Biochemist: Which surface of the lipoprotein YedD, from Enterobacteriaceae, does this 76-residue minibinder cover?

The target is MMKKLAIAGALMLLAGCAEVENYNKCCKNPRTRLAGRYWQTKGPQRALVSPEAIGSLIVTKEGDTLDCRQWQRVIALPGKLTLMSDSLTNVTVKRELYEIERDGNTIEYDGMTMERVARPTAECAAALEKAPLPTPLP

The starting binder is MTMEELYDEIVSIMEKAGSYDSLTEEDFEEVDRLDLEFYKLFKELTGIEISQIAFEFILDEVIEEEIEERRHHHHQ

A model of the two together, with the target as the first chain:
């Protein structure tokens, strides 16, 4: 009981400005429940060039990423998860910054809604074989 | 479920798995569902505006500390 009350209090205190400012001082490779997972669009996305296009975000448990978009060809960009304040961001090797938001059981990424999937698409898996990420896939 | 009940269930699943990386697909989906319910209830009861991402980071640290204390307690 006392420990549970302290936990609720800690959550309220950590949600305050002081804890947000501490995260502002460091670009980290965050360990998050989004990491170690495969994220993929389901159905048409207005942010993609075609209703048939698929967007994927592959995230290793260490926070290495692949932004993999496919339609008639595959465009795969490695990157890193970075925590800035209370904002989780994928920073690609081209220094593009894409903020990631949780919306229930999905994420919002560059205007795409993505769900967790067990495996990458065959096309994105092939891209990973050609150019592996620095840390192991989940 | 109350916040306490949700927290205890999440910790139970995580402790049994031993690590976040050891969660089965079924356990991950259950933890994900419980986390969302916990987050929604936290916001409703406290009125605090916090992103789900930030809440999950805080919750993960609280849970890791809880599991470490349970392990330490068993060695006393």
């Amino acid at each position: 009981m006392m420990k549970k009350l302290a936990i609720a209090g800690a959550l309220m205190l950590l949600a305050g400005c002081a804890e947000v400012e501490n995260y502002n001082k460091c670009c980290k490779n965050p360990r998050t429940r989004l990491a170690g997972r495969y994220w993929q669009t389901k159905g048409p996305q207005r942010a993609l060039v075609s209703p048939e296009a698929i967007g994927s975000l592959i995230v290793t448990k260490e926070g290495d990423t692949l932004d993999c978009r496919q339609w008639q060809r595959v465009i795969a960009l490695p990157g890193k998860l970075t925590l800035m304040s209370d904002s989780l961001t994928n920073v690609t090797v081209k220094r593009e910054l894409y903020e990631i938001e949780r919306d229930g059981n999905t994420i919002e990424y560059d205007g795409m809604t993505m769900e967790r999937v067990a495996r990458p698409t065959a096309e994105c898996a092939a891209a990973l074989e050609k150019a592996p990420l620095p840390t192991p896939l989940p | 479920m109350t916040m306490e009940e949700l927290y205890d269930e999440i910790v139970s699943i995580m402790e049994k798995a031993g690590s976040y990386d050891s969660l089965t697909e079924e356990d991950f989906e259950e933890v994900d569902r419980l986390d969302l319910e916990f987050y929604k209830l936290f916001k409703e009861l406290t009125g605090i505006e916090i992103s789900q991402i930030a809440f999950e980071f805080i919750l993960d640290e609280v849970i890791e500390e809880e599991i470490e204390e349970r392990r330490h307690h068993h060695h006393q």

Structural biologist: The site spans the target's N-terminal helix and a neighbouring patch of strands and loops. All structures and binding outcomes here are computational estimates, not measurements.

Biochemist: The first variant changes the binder by Glu29→Asp + Ala54→Lys + Phe57→Ile. What do the old residues touch?

Structural biologist: That is unknown, since the starting binder has no reliable placement. With these substitutions the modelled interface improves, giving our working design. Asp29, in helix 2, forms salt bridges with the target's Arg37 and Arg116. In helix 3, Ile57 rests on target Thr32 and Leu83, while Lys54 grazes Asp86. Charge pairing and nonpolar packing may both help.

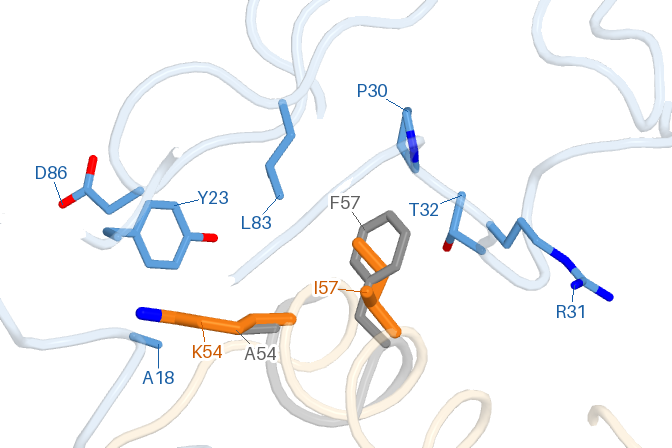
Phe57→Ile and Ala54→Lys near target Thr32, Leu83 and Asp86, with old side chains gray, new ones orange and target residues blue. These views use one predicted model apiece and draw its polar contacts as dashes; the text counts only contacts that most of the models share.

Biochemist: What about Phe28→Met + Ile48→Val? Phe28 lies against target Arg33 and Arg37, and Ile48, in a loop, against Met12.

Structural biologist: Predicted affinity rises, and both are kept. Met28 lies along target Arg116, while Val48 has no consistent partner here. The binder's Tyr20 gains a hydrogen bond to Arg37, and its Glu25 gains a backbone hydrogen bond to Arg116 and touches Ala118. Flexible methionine may let helix 2 settle better.

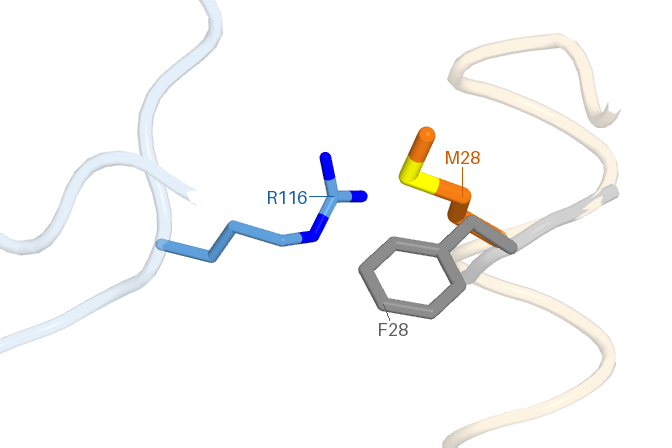
Phe28→Met beside target Arg116, with the old binder laid onto the new pose.

Biochemist: And Met28→Tyr + Ile53→Trp? Met28 meets target Arg116; Ile53 sits against Leu88, Glu101 and Arg102.

Structural biologist: The predicted effect is strongly negative, leaving no dependable docking. Both replacements are bulky aromatics, so either could crowd the interface.

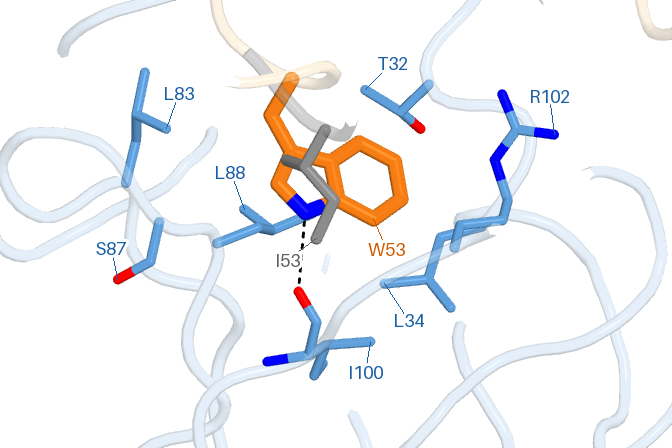
Ile53→Trp near target Leu88, Ile100 and Arg102.

Biochemist: Phe42 touches target Leu11, and Ile58 touches Leu14. What comes of Phe42→Tyr + Ile58→Leu?

Structural biologist: The modelled interface is about as good as before, so the working design stays. Tyr42 still meets Leu11, and Leu58 reaches Leu14 and Ala15, though the binder's Glu25 loses its backbone hydrogen bond. This greasy target helix seems to tolerate conservative swaps.

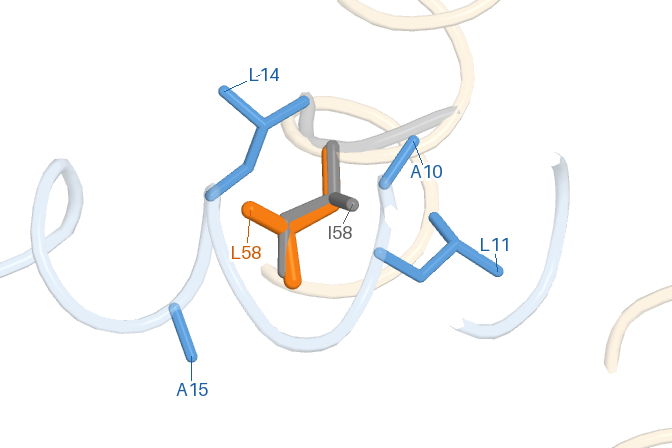
Ile58→Leu beside target Leu11, Leu14 and Ala15.

Biochemist: Next is Met28→Val + Arg33→Pro + Glu56→Ala. Met28 rests on target Arg116, the binder's Arg33 brushes Asn105, and Glu56 pairs with Arg102.

Structural biologist: By the model, this variant is far less likely to bind, and its placement is uncertain. Proline could disrupt helix 2, alanine cannot form a salt bridge, and valine has less reach; any could be responsible.

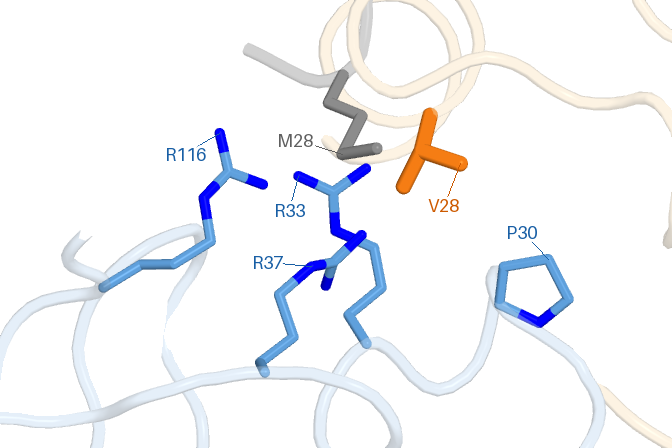
Met28→Val near target Arg33, Arg37 and Arg116.

Biochemist: How does Tyr20→Asn + Glu56→Asn fare? Tyr20, in a loop, hydrogen-bonds to target Arg37, and Glu56 has its bridge to Arg102.

Structural biologist: Predicted affinity falls sharply, with no trustworthy pose. Asparagine is shorter than either original and lacks glutamate's charge, so both links may be lost.

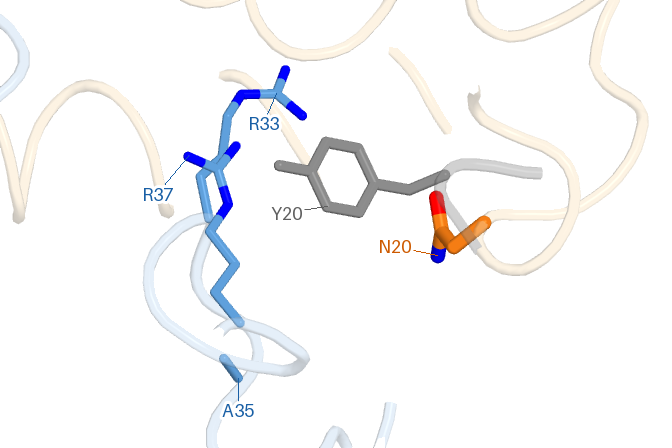
Tyr20→Asn near target Arg33 and Arg37, with the variant laid onto the earlier design's pose.

Biochemist: Consider Tyr7→Ile + Glu25→Met. Tyr7, in helix 1, contacts target Ile7. Glu25 touches Ala118 and holds Arg116 by a salt bridge and a backbone hydrogen bond.

Structural biologist: The pair is predicted to weaken binding. The new isoleucine still meets target Ile7, and Met25 lies against Arg116 and Ala118, but without either polar link. That loss is a plausible cause.

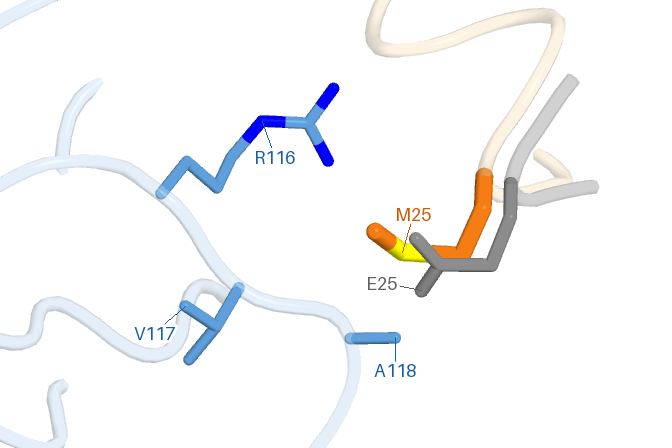
Glu25→Met beside target Arg116 and Ala118.

Biochemist: What of Met28→Arg + Glu56→Gln, at the contacts with target Arg116 and Arg102?

Structural biologist: The modelled interface deteriorates severely, and no clear binding mode remains. Arg28 would bring positive charge toward an arginine, while glutamine keeps glutamate's length but not its charge. Both probably suit this basic patch poorly.

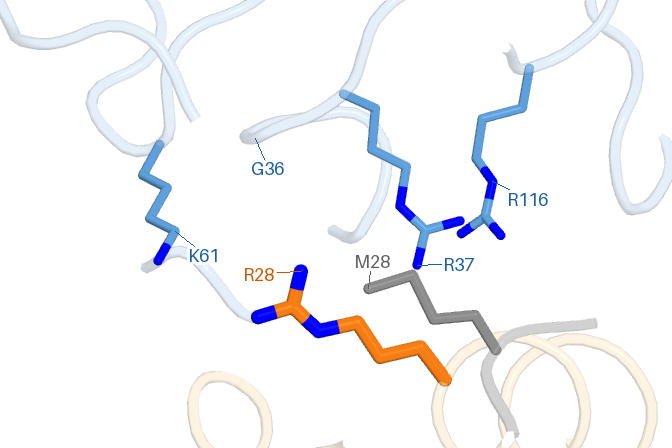
Met28→Arg near target Arg37, Lys61 and Arg116.

Biochemist: Then Tyr20→Glu + Val62→Leu? Tyr20 bonds to target Arg37, and Val62 touches Ala10.

Structural biologist: The predicted effect is positive, and this becomes the working design. Glu20 forms a salt bridge with target Arg33, and Leu62 spans Ala10, Leu11 and Leu14. The binder's Lys54 also gains a hydrogen bond to Ala15's backbone, and Glu56 now packs against Arg102. An acid for the basic patch and a longer aliphatic for the helix could each contribute.

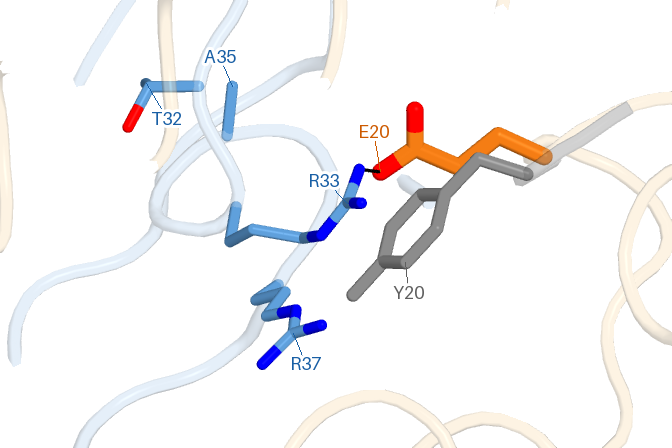
Tyr20→Glu near target Arg33 and Arg37.

Biochemist: Take Tyr7→Val + Glu61→Ile. Tyr7 leans on target Ile7, while Glu61 only skims Cys26, Cys27 and Lys28.

Structural biologist: The model makes binding much less likely and cannot place the binder reliably. These modest contacts don't explain so large a change, though both β-branched replacements favor helices less than residues like glutamate do.

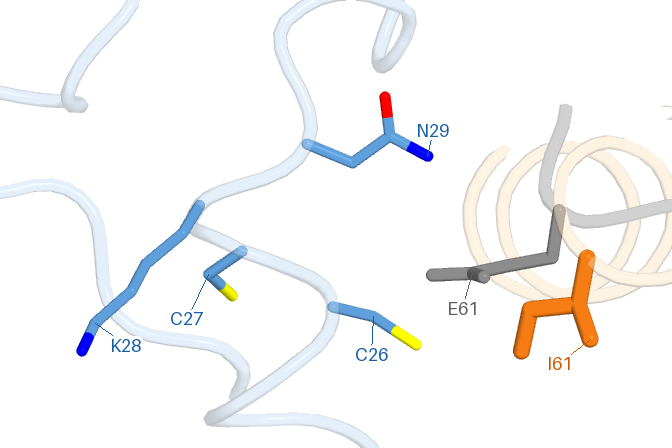
Glu61→Ile near target Cys26, Cys27 and Lys28.

Biochemist: And Asp35→Glu + Lys54→Tyr? Asp35, in helix 2, forms a salt bridge with target Arg33; Lys54 touches Ala15 and bonds to its backbone.

Structural biologist: Predicted affinity drops steeply, and the docking becomes uncertain. Glutamate preserves the charge but may overreach, or a rigid ring may fit poorly where flexible lysine sits.

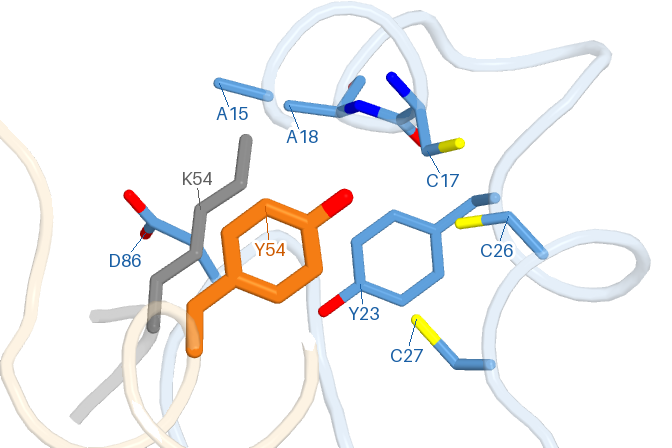
Lys54→Tyr near target Ala15, Tyr23 and Asp86.

Biochemist: What happens with Tyr7→Gln + Ile57→Thr, whose old side chains meet target Ile7 and Thr32, respectively?

Structural biologist: They are predicted to weaken binding greatly, with no convincing pose. Both put polar groups into packing contacts, which may be costly.

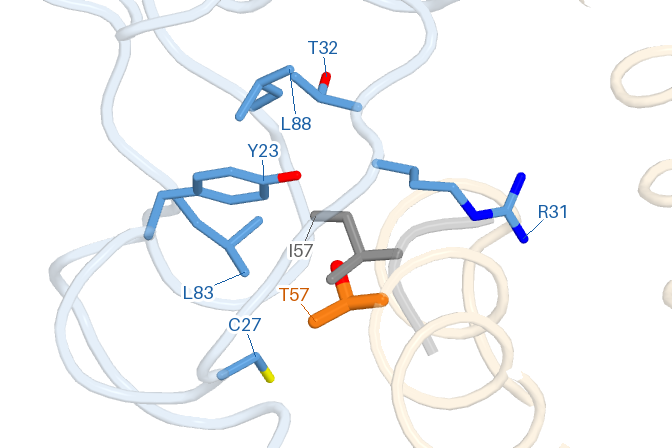
Ile57→Thr near target Thr32, Leu83 and Leu88.

Biochemist: Now Asp35→Ser + Lys54→Arg, again at the salt bridge to target Arg33 and the bond to Ala15's backbone?

Structural biologist: This variant is more likely to bind, by the model, and is carried forward. Ser35 hydrogen-bonds to Arg33, while Arg54 only grazes target Asn24, Leu83 and Asp86. The binder's Asp32 gains a bridge to Arg33 and loses one to Arg116, and Asp60 packs against Arg33. Small serine may let these acids gather around it. That apparently outweighs Leu62 leaving target Leu14 and the binder's Arg70 approaching the like-charged Lys4.

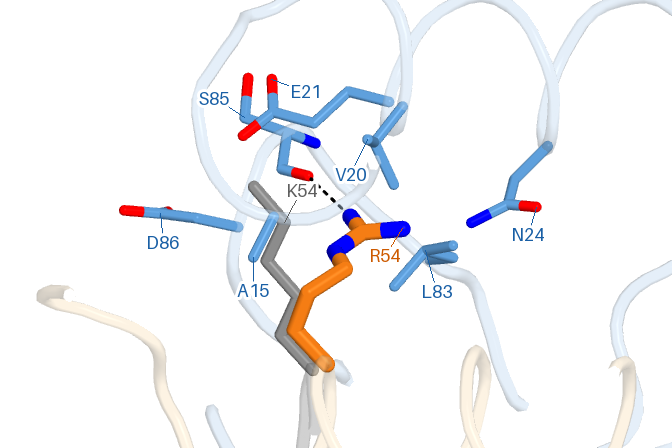
Lys54→Arg near target Asn24, Leu83 and Asp86.

Biochemist: How about Glu56→Asp + Asp60→Arg + His72→Arg? Glu56 bridges to target Arg102 and touches Arg33, Asp60 bridges to Arg33, and His72 has no regular partner.

Structural biologist: The predicted effect is heavily negative, and the pose is no longer credible. Asp56 may fall short of Arg102, and Arg60 would be expected to repel Arg33.

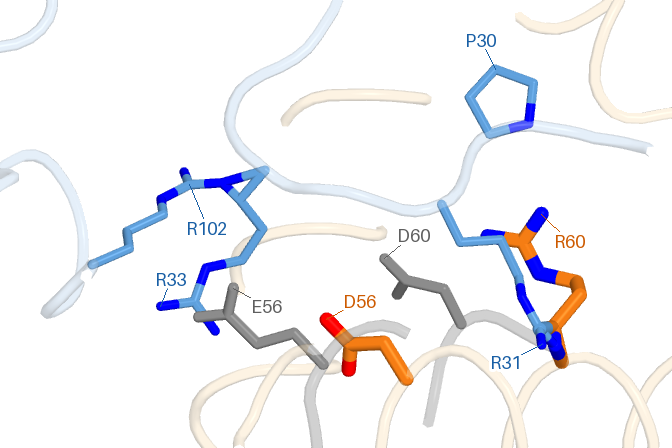
Glu56→Asp and Asp60→Arg near target Arg33 and Arg102.

Biochemist: Tyr7 contacts target Ile7, and Leu36 covers Gly104. What does Tyr7→Ala + Leu36→Asn do?

Structural biologist: The modelled interface deteriorates. Asn36 stays on Gly104 and adds a hydrogen bond to target Asn105, but Ala7 makes no lasting contact. The binder's Asp8 loses its bridge to Lys4, and Gln52 its packing on Gly104. Helix 1 may be less well anchored. Still, a pose survives with alanine, so lost bulk alone cannot explain the Val7 and Gln7 variants.

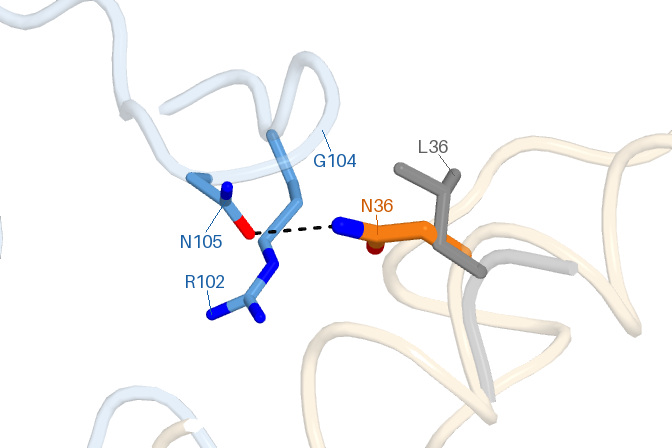
Leu36→Asn beside target Gly104 and Asn105.

Biochemist: And Glu56→Asp + Asp60→Arg by themselves, at the bridges to target Arg102 and Arg33?

Structural biologist: Binding is again predicted to weaken drastically, without a reliable placement. The His72 substitution is therefore not needed for that result.

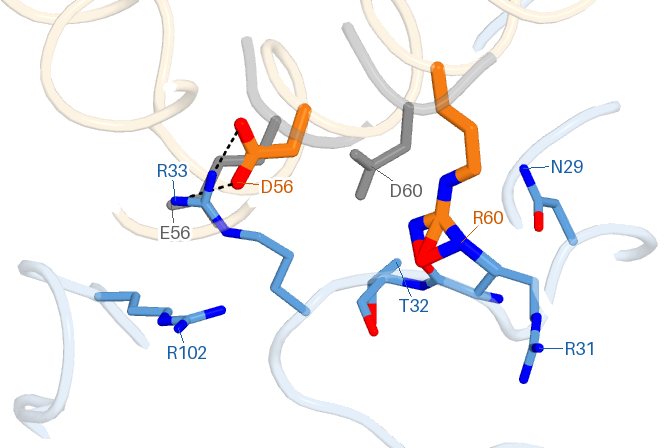
Asp60→Arg and Glu56→Asp near target Thr32, Arg33 and Arg102.

Biochemist: What about Leu36→Asn + Glu56→Asp, where the originals meet target Gly104 and Arg102?

Structural biologist: Predicted affinity falls a long way, and no dependable pose emerges. Since Asn36 docks in the Ala7 variant, suspicion falls on Asp56. Position 56 seems to need length as well as charge.

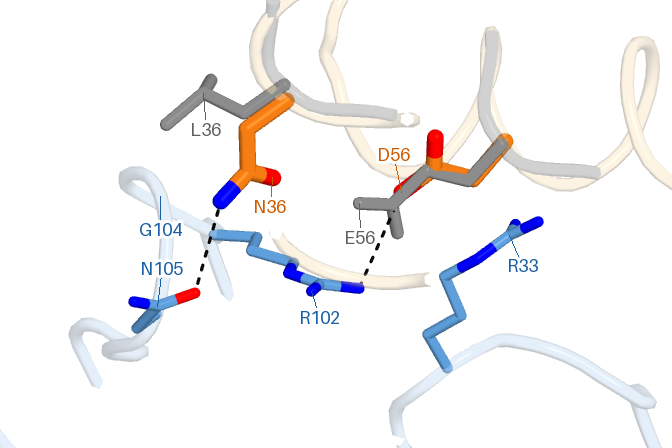
Glu56→Asp and Leu36→Asn near target Arg102, Gly104 and Asn105.

Biochemist: And Arg54→Lys + Asp60→Arg? Arg54 lightly touches target Asn24, Leu83 and Asp86; Asp60 pairs with Arg33.

Structural biologist: By the model, binding is far less likely, with the docking unresolved. Earlier working designs carry Lys54, so charge reversal beside Arg33 is the likelier cause.

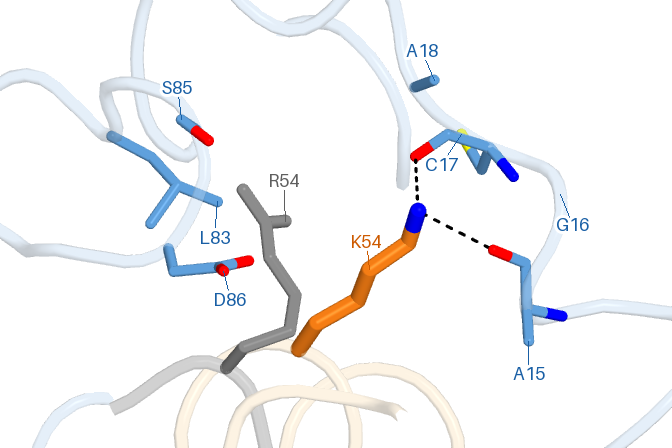
Arg54→Lys near target Ala15, Leu83 and Asp86.

Biochemist: Which design comes out best overall?

Structural biologist: The Asp35→Ser + Lys54→Arg variant, which also retains Glu20, Met28, Asp29, Val48, Ile57 and Leu62. Its predicted interface is confident and far better than the start's.

Its sequence is MTMEELYDEIVSIMEKAGSEDSLTEEDMDEVDRLSLEFYKLFKELTGVEISQIRFEIILDELIEEEIEERRHHHHQ

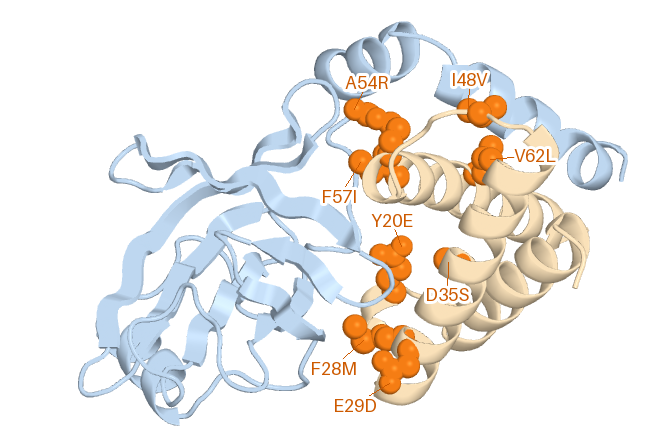
The final complex, with the target pale blue, the binder pale orange and side chains that differ from the start as orange spheres.

Biochemist: So what does this target want from a binder?

Structural biologist: The predictions favor acids facing its arginines: Glu25 and Asp29 for Arg116, Asp32 for Arg33, Arg37 and Arg102, Glu56 for Arg102, and Asp60 for Arg33. Flexible Met28 and small, polar Ser35 fit among them. The binder's Asp8, Asp21 and Glu69 pair with target Lys4, Lys61 and Lys3.

They also favor hydrophobic cover for the target's N-terminal helix, from Ile7 to Ala15, supplied by the binder's Tyr7, Phe38, Phe42, Val48, Ile50, Phe55, Ile58 and Leu62. Medium-sized aliphatics suit the neighbouring surface, with Ile53 on target Leu88 and Ile57 on Thr32 and Leu83.

They argue against shortening or neutralizing Glu56, putting positive charge at binder positions 28 or 60, replacing Tyr7, and placing large aromatics at 28, 53 or 54. Because every substitution comes with others, these single-position preferences remain inferences.